# Antibody mutations against a molybdopterin synthase sulfur carrier subunit

The target was the molybdopterin synthase sulfur carrier subunit from Tissierellia.

Target sequence: MKVEVRYFATLRSKGIKKETIELPNEMQVSELLEKLNIKDEDVAILLVNGIITTSDTIIQDKDTISLFPPVGGG

Starting Fv, with heavy (HC) and light (LC) chains each numbered sequentially: VH: EVQLVESGGGLVQPGGSLRLSCAASGFFLIYYSMHWVRQAPGKGLEWVASIKVNFAKKSYADSVKGRFTISADTSKNTAYLQMNSLRAEDTAVYYCARRDEGGLSYWGQGTLVTVSS VL: DIQMTQSPSSLSASVGDRVTITCRASQSISDDLAWYQQKPGKAPKLLIYSASTLHSGVPSRFSGSRSGTDFTLTISSLQPEDFATYYCQQDYTYPYTFGQGTKVEIK

Structure prediction before any mutation:
Amino acid sequence: MKVEVRYFATLRSKGIKKETIELPNEMQVSELLEKLNIKDEDVAILLVNGIITTSDTIIQDKDTISLFPPVGGG
Amino acid sequence: EVQLVESGGGLVQPGGSLRLSCAASGFFLIYYSMHWVRQAPGKGLEWVASIKVNFAKKSYADSVKGRFTISADTSKNTAYLQMNSLRAEDTAVYYCARRDEGGLSYWGQGTLVTVSS
Amino acid sequence: DIQMTQSPSSLSASVGDRVTITCRASQSISDDLAWYQQKPGKAPKLLIYSASTLHSGVPSRFSGSRSGTDFTLTISSLQPEDFATYYCQQDYTYPYTFGQGTKVEIK
């Protein structure tokens, strides 16, 4: 299955704003984040298809996952 | 301005309970993992617990599992550490801290918990 | 749990000296290692995260590096304000764990 991951703010550290990732099966967002070397605590806001959710959400084919980091300051 | 203010520390007998508070200002607590770190007198730092409110995720050190509960009240922008069945080895200064990307960037002043018969 | 072993436990050095402190993880933790400074009676202060990234506002005389499971904090030219205890912490997985600390004393 294929999903699109969108990176925001400092999560764009490699200059990548978005990428398509091929996955062997459905999985939790937490499993995808582990594959991407991103810890749950380093994501302030998680969207799946524009809806705020948690990392235990099961992602499906053609889902869009948006990741916003916990920025410093106020 | 980001601030964290701990409160609720004090003297308690073994087997007793205390609830610590960490009042947060200058940011919305729900977007950050909040951590408790303790330091026994003259000793090093020990990570105790964390909460990620918007992911409904809590984690604990093995030394406190089953006795301590971390929680938060988003309407008060405050995190809590409920400490039950307290032991002498729980005597420490308890800090709350906010994790930014990569580390614990903001810390409170700490609150002292003394567990003594 | 991942054990973090710091060395030395203490050291004495003069202003201007190059100081190194090491931290060894009991297993691979990738680059997920932070360094903290703590002065007596104060909360810890983040110096370095992700093994080598300098936190905002931290002087450039501080640096961090990794070789496998061995991590090093270096102060290139020790200043009087660097008298403190230094802790490493792994944040690779819960429970997060600290090293036991290294006290740096100015001669």
């Amino acid at each position: 299955m294929k999903v699109e991951v969108r990176y925001f703010a400092t999560l764009r550290s490699k200059g990548i704003k978005k990428e398509t990732i091929e996955l062997p099966n459905e999985m939790q967002v937490s499993e995808l984040l582990e594959k991407l070397n991103i810890k749950d605590e380093d994501v302030a806001i998680l969207l799946v298809n524009g809806i705020i959710t948690t990392s235990d959400t099961i992602i499906q084919d053609k889902d869009t996952i948006s990741l916003f980091p916990p920025v410093g300051g106020g | 301005e980001v601030q964290l203010v701990e409160s609720g520390g004090g003297l308690v007998q073994p087997g007793g309970s205390l609830r610590l508070s960490c009042a947060a200002s200058g940011f919305f607590l729900i977007y950050y993992s909040m951590h408790w770190v303790r330091q026994a007198p003259g000793k090093g730092l020990e990570w105790v617990a964390s909460i990620k409110v918007n992911f409904a995720k809590k984690s604990y050190a093995d030394s406190v599992k089953g006795r301590f509960t971390i929680s938060a009240d988003t309407s008060k922008n405050t995190a809590y550490l409920q400490m039950n069945s307290l032991r002498a080895e729980d005597t420490a200064v308890y800090y709350c801290a906010r994790r930014d990307e990569g580390g614990l960037s903001y810390w409170g002043q700490g609150t002292l918990v003394t567990v003594s018969s | 749990d991942i054990q973090m072993t710091q060395s030395p436990s203490s050291l004495s050095a003069s202003v201007g000296d190059r100081v190194t402190i090491t931290c060894r993880a009991s297993q691979s933790i990738s680059d997920d290692l932070a360094w903290y400074q703590q002065k007596p009676g104060k909360a810890p202060k983040l110096l370095i995260y992700s093994a080598s990234t300098l936190h905002s506002g931290v002087p450039s005389r501080f640096s961090g590096s990794r070789s496998g499971t061995d991590f090093t904090l270096t102060i290139s030219s020790l200043q009087p304000e660097d008298f403190a205890t230094y802790y490493c912490q792994q944040d690779y997985t819960y429970p997060y764990t600290f090293g036991q600390g290294t006290k740096v004393e100015i001669k």

All structures and outcomes here were computed, and none was confirmed by experiment.

## 1. HC Ala56→Phe

The HC Ala56→Phe substitution was predicted to be about neutral for affinity. In CDR-H2, alanine had made no consistent contact, whereas the phenyl ring reached target Thr54 and Asp56. Neighboring HC Phe55 traded target Leu46 for Leu33. The added contacts brought no clear benefit, and the starting design remained the template for further mutations.

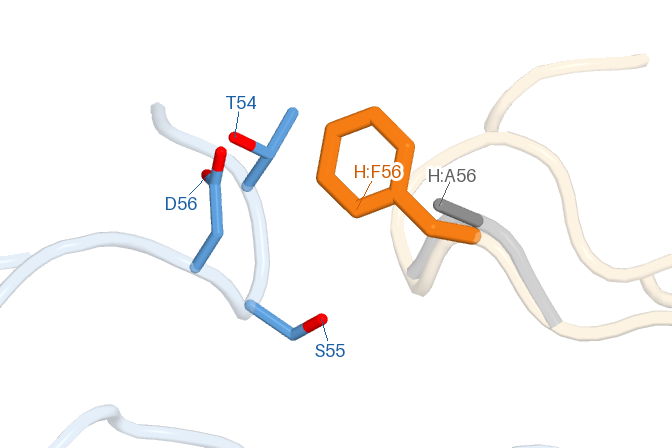
HC Ala56→Phe near target Thr54, Ser55 and Asp56, with the old binder overlaid on the new pose (old side chain gray, new orange, target blue). These views use one predicted model apiece and draw its polar contacts as dashes; a bond that most other predictions lack is treated as absent in the text.

## 2. HC Ser33→His / LC Asp32→Gly

With HC Ser33→His / LC Asp32→Gly, the variant was predicted to bind far more loosely than the template. Ser33 in CDR-H1 had rested against target Glu41, and Asp32 in CDR-L1 had formed a salt bridge with target Lys39. No reliable pose emerged. Histidine may have crowded the glutamate, while glycine could not pair with the lysine.

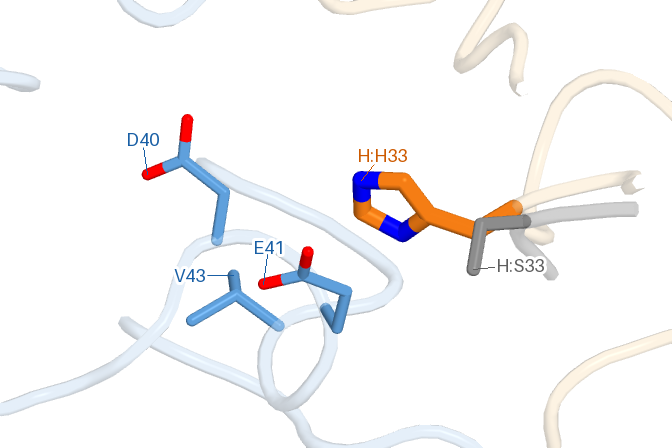
HC Ser33→His near target Asp40, Glu41 and Val43.

## 3. HC Tyr31→Asn / HC Tyr32→Phe

When HC Tyr31→Asn / HC Tyr32→Phe was introduced, predicted binding declined sharply. In CDR-H1, Tyr31 had covered target Ala44 and Ile45, while Tyr32 lay against target Pro70 and hydrogen-bonded to the Val71 backbone. The new arrangement was uncertain, but asparagine offers less nonpolar surface and phenylalanine lacks the hydroxyl, so either could have mattered.

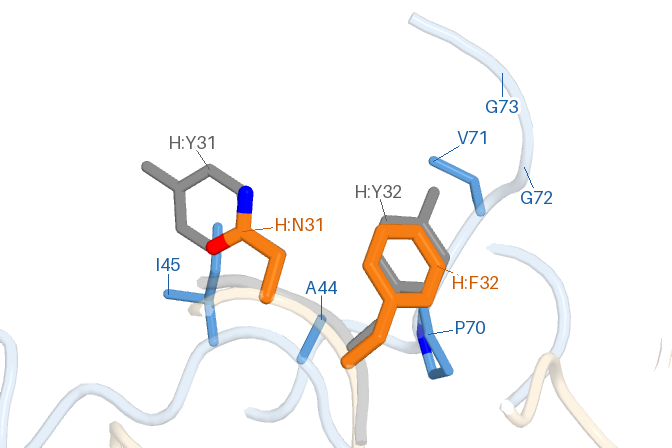
HC Tyr31→Asn / HC Tyr32→Phe near target Ala44, Ile45, Pro70 and Val71.

## 4. HC Tyr31→His / LC Asp91→Ser

For HC Tyr31→His / LC Asp91→Ser, the computed verdict was unfavorable. His31 kept the contacts with target Ala44 and Ile45 and added a hydrogen bond to the Ala44 backbone. In CDR-L3, Ser91 made a backbone hydrogen bond with target Lys39, which aspartate had only grazed. However, HC Tyr32 lost its bond to target Val71. That loss, the smaller ring or the missing negative charge may have outweighed the gains.

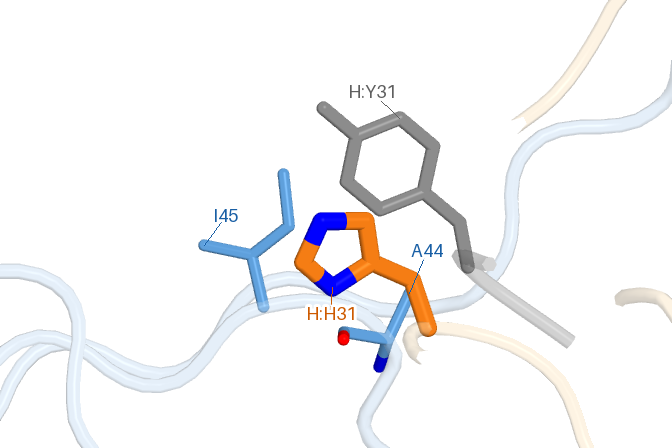
HC Tyr31→His beside target Ala44 and Ile45.

## 5. HC Phe55→Gln / HC Arg98→Thr

HC Phe55→Gln / HC Arg98→Thr was predicted to make a looser binder. Phe55 had nestled among target Asp40, Val43, Leu46, Thr54 and Ser55, and Arg98 in CDR-H3 had hydrogen-bonded to the target Gly73 backbone. The variant could not be placed with confidence. Polar glutamine probably suited the partly hydrophobic patch poorly, and threonine may have been too short to reach Gly73.

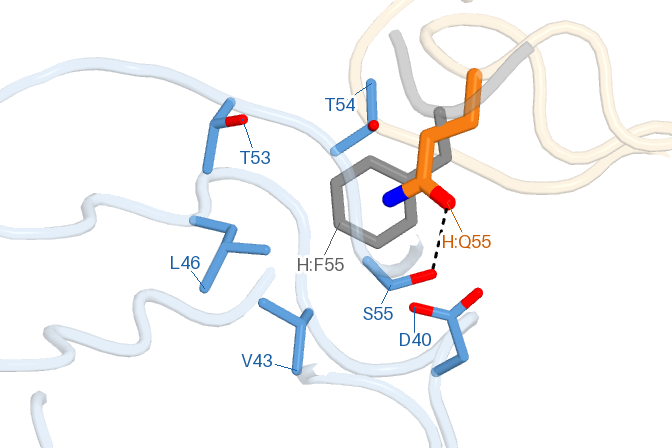
HC Phe55→Gln near target Asp40, Val43, Leu46 and Ser55.

## 6. HC Phe55→Tyr / LC Asp91→Tyr

When HC Phe55→Tyr / LC Asp91→Tyr was modeled, the complex was strongly destabilized. Its geometry was too uncertain to interpret. Tyrosine at HC 55 may have pushed a hydroxyl toward target Val43 and Leu46, where it would lack a partner, while at LC 91 it replaced a small acid near target Lys39 with a bulky ring.

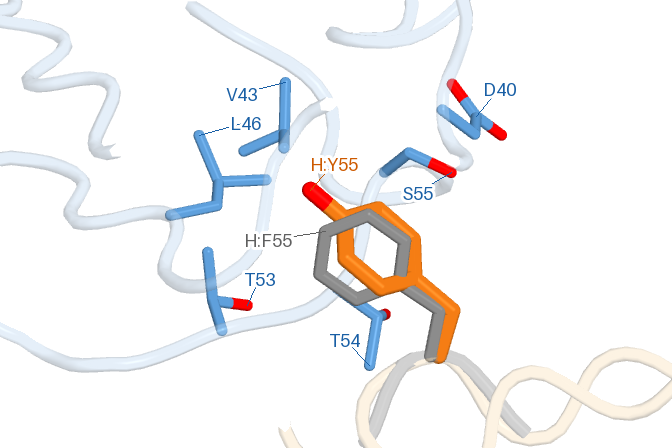
HC Phe55→Tyr near target Asp40, Val43, Leu46 and Ser55, with the variant overlaid on the earlier pose.

## 7. HC Tyr31→Met / HC Arg99→Lys

The HC Tyr31→Met / HC Arg99→Lys substitutions greatly reduced predicted affinity. Arg99 in CDR-H3 had leaned on target Glu41 and formed a salt bridge with Asp42, despite the nearby positive Lys39. No dependable pose was found. Lysine keeps the charge but lacks arginine's broad hydrogen-bonding group, and methionine may have covered target Ala44 and Ile45 less well than a ring.

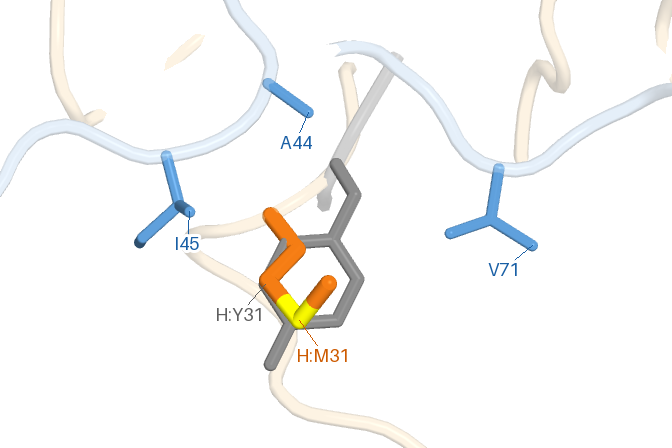
HC Tyr31→Met near target Ala44, Ile45 and Val71.

## 8. HC Arg99→Tyr / HC Glu101→Ile

With HC Arg99→Tyr / HC Glu101→Ile, modeled binding was much looser. Glu101, also in CDR-H3, had hydrogen-bonded to target Thr10 and, backbone to backbone, to Pro70. The new contacts were unresolved, but isoleucine's side chain cannot hydrogen-bond, and tyrosine cannot form a salt bridge with target Asp42.

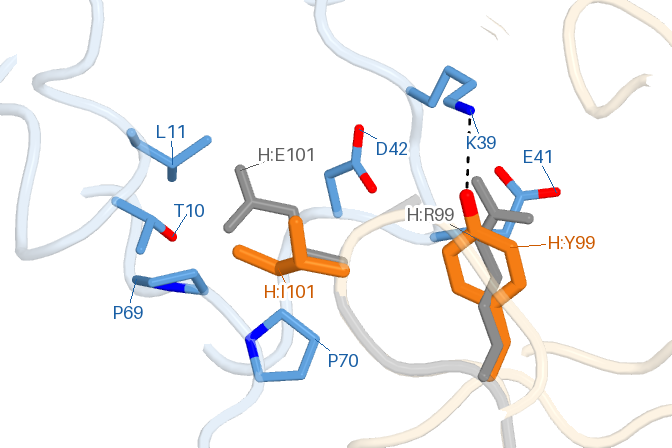
HC Arg99→Tyr / HC Glu101→Ile near target Thr10, Glu41, Asp42 and Pro70.

## 9. HC Asn54→Asp / LC Tyr96→Lys

When HC Asn54→Asp / LC Tyr96→Lys was introduced, predicted binding held roughly steady. In CDR-L3, Lys96 replaced tyrosine's hydrogen bond to target Glu41 with a salt bridge, though close to target Lys39. HC Ser33 and His35 also gained bonds to Glu41. Meanwhile, Asp54 in CDR-H2 lost asparagine's bond to the target Ala44 backbone, HC Lys57 lost its salt bridge with target Asp40, and HC Tyr106 let go of target Gly73. Gains and losses may have canceled, and the template was unchanged.

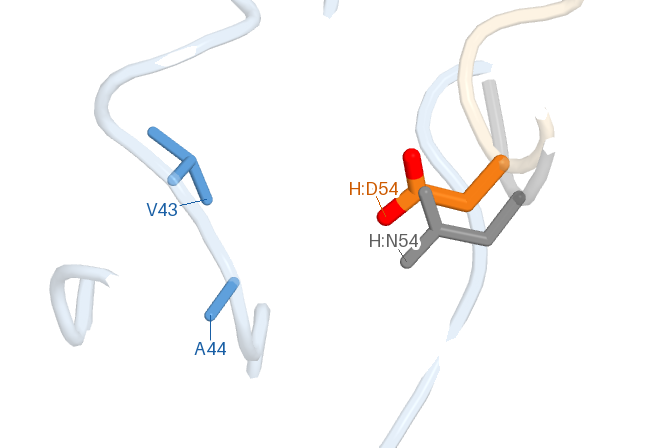
HC Asn54→Asp near target Val43 and Ala44, with the old binder overlaid on the new pose.

## 10. HC Tyr32→Phe / HC Arg99→Ile

For HC Tyr32→Phe / HC Arg99→Ile, the predicted verdict was strongly unfavorable. The variant had no trustworthy pose. It lacked both the hydroxyl near the target Val71 backbone and the charge that paired with target Asp42, and either absence could have been responsible.

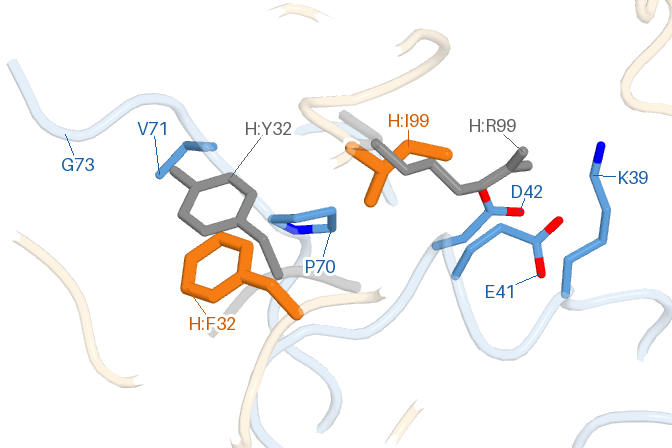
HC Tyr32→Phe / HC Arg99→Ile near target Glu41, Asp42, Pro70 and Val71.

## 11. HC Tyr106→Ile / LC Tyr96→Lys

HC Tyr106→Ile / LC Tyr96→Lys was predicted to make a tighter binder. Ile106 in CDR-H3 gave up tyrosine's bond to the target Gly73 backbone and made no lasting contact. Lys96 again paired with target Glu41, joined by hydrogen bonds from HC Ser33 and His35, and the HC Lys57 salt bridge was again lost. Unlike variant 9, this one retained HC Asn54, which may have let the bonding around Glu41 pay off, though Ile106 could also have contributed. It became the template.

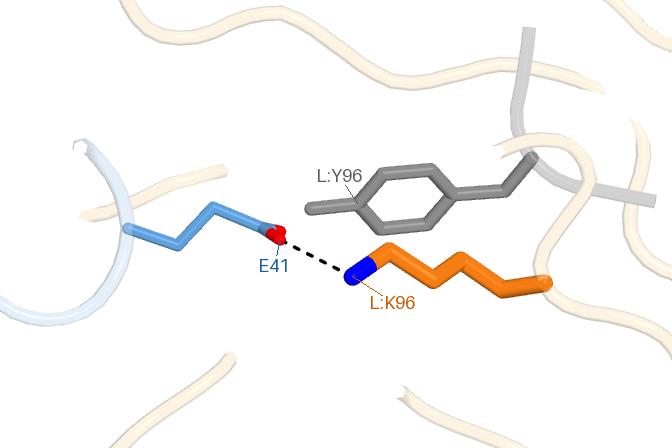
LC Tyr96→Lys beside target Glu41.

## 12. HC Lys52→Tyr / HC Phe55→Tyr

When HC Lys52→Tyr / HC Phe55→Tyr was modeled, the complex was greatly destabilized. Tyr52 in CDR-H2 preserved lysine's hydrogen bond to the target Val43 backbone but removed a positive charge beside Glu41, which lost its bond from HC His35. Tyr55 kept target Asp40 and Ser55 but lost Leu33 and Val43, as might be expected if a hydroxyl were unwelcome there. A restored salt bridge from HC Lys57 to target Asp40 did not compensate.

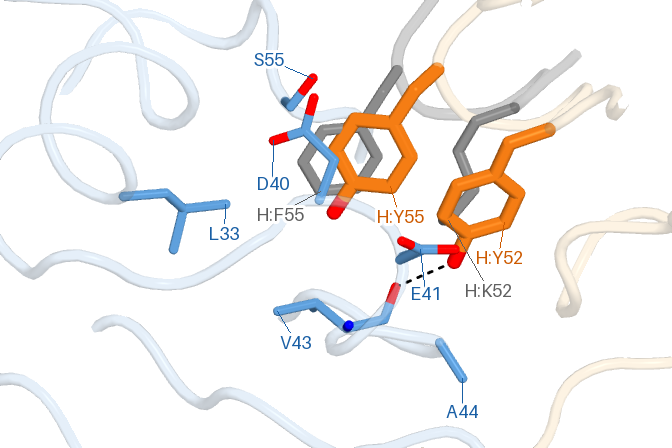
HC Lys52→Tyr / HC Phe55→Tyr near target Leu33, Asp40, Glu41 and Val43.

## 13. HC Ala56→Phe

The HC Ala56→Phe substitution greatly enhanced predicted affinity in the current template. As in variant 1, the ring lay against target Thr54 and Asp56, beyond alanine's reach, and HC Tyr31 picked up target Ile52. These similar contacts did not explain the different outcome. The benefit apparently depended on the background, which now included HC Ile106 and LC Lys96. Phe56 was carried forward.

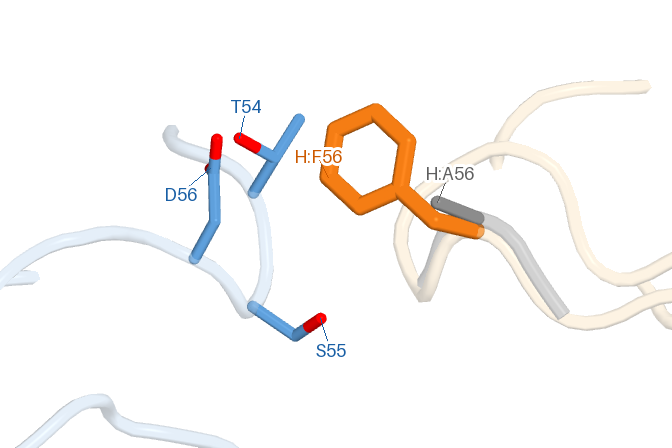
HC Ala56→Phe near target Thr54, Ser55 and Asp56.

## 14. HC Lys57→Arg / LC Tyr94→Phe

With HC Lys57→Arg / LC Tyr94→Phe, the variant was predicted to bind more tightly. In CDR-H2, lysine had only brushed target Asp40, whereas arginine lay against it and formed a salt bridge. HC Lys52 also gained a bond to the Asp40 backbone. In CDR-L3, Phe94 stayed against target Glu41 but gave up the hydrogen bond that tyrosine made in the template. The firmer hold on Asp40 plausibly outweighed this loss, and both mutations entered the template.

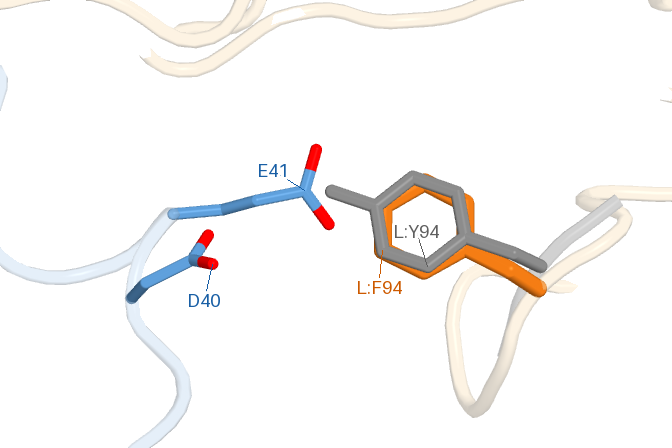
LC Tyr94→Phe near target Asp40 and Glu41.

## 15. HC Ser33→Asn / HC Glu101→Ala

When HC Ser33→Asn / HC Glu101→Ala was introduced, predicted binding declined. Asn33 still touched target Glu41, but serine's hydrogen bond to it disappeared, as did that from HC His35. Ala101 lost target Thr10 and only skimmed Pro70, and the hold on target Asp40 loosened. The thinner polar network probably accounted for the decline.

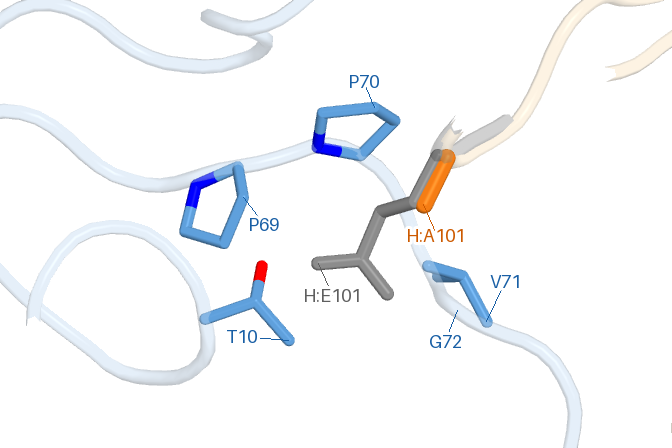
HC Glu101→Ala near target Thr10 and Pro70.

## 16. HC Phe55→Leu / LC Phe94→Trp

For HC Phe55→Leu / LC Phe94→Trp, the computed verdict was markedly unfavorable. Leu55 retained target Asp40 and Ser55 but lost Leu33 and Val43, suggesting that it was too small for the patch. Trp94 met target Glu41 as phenylalanine had, and HC Lys52 lost its bond to the target Asp40 backbone. Either mutation could have contributed.

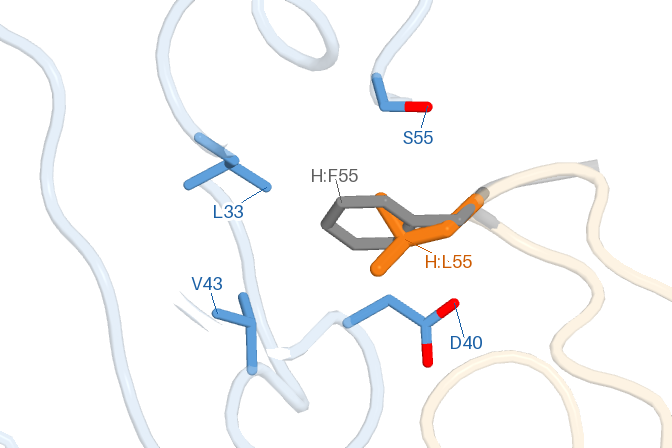
HC Phe55→Leu near target Leu33, Asp40, Val43 and Ser55.

## What the predictions favored

Variant 14 was the best design, with a confidently modeled interface and far stronger predicted binding than the start. It carried HC Ala56→Phe / HC Lys57→Arg / HC Tyr106→Ile / LC Tyr94→Phe / LC Tyr96→Lys.

Final sequence: VH: EVQLVESGGGLVQPGGSLRLSCAASGFFLIYYSMHWVRQAPGKGLEWVASIKVNFFRKSYADSVKGRFTISADTSKNTAYLQMNSLRAEDTAVYYCARRDEGGLSIWGQGTLVTVSS VL: DIQMTQSPSSLSASVGDRVTITCRASQSISDDLAWYQQKPGKAPKLLIYSASTLHSGVPSRFSGSRSGTDFTLTISSLQPEDFATYYCQQDYTFPKTFGQGTKVEIK

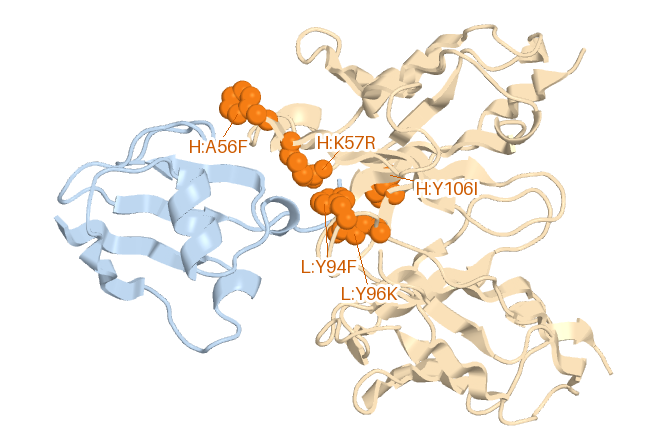
The final complex, with the target pale blue, the binder pale orange and side chains that differ from the start as orange spheres.

The predictions favored surrounding the target's acidic Asp40, Glu41 and Asp42 with positive charges and hydrogen-bond donors: Arg57, Lys52, Arg99, Ser33 and His35 from HC, and Lys96 from LC. Target Lys39 was met by the acids LC Asp32 and Asp91. HC Asn54 bonded to the target Ala44 backbone, and HC Glu101 to target Thr10.

Around this polar center, the models favored aromatic rings: HC Phe55 against target Leu33 and Val43, HC Phe56 over Thr54 and Asp56, HC Tyr31 over Ala44, Ile45 and Ile52, HC Tyr32 against Pro70, and LC Phe94 beside Glu41. The side-chain bonds from HC Tyr106 and LC Tyr94 appeared dispensable.

The changes to avoid were smaller or more polar residues at HC 55, larger ones at HC 33, and replacement of HC Tyr31, Tyr32, Lys52, Arg99 or Glu101, or of the LC acids near target Lys39. These were all tested in pairs, so individual blame remained uncertain. Only HC Phe56 was tested alone, and its large predicted benefit appeared only once HC Ile106 and LC Lys96 were in place.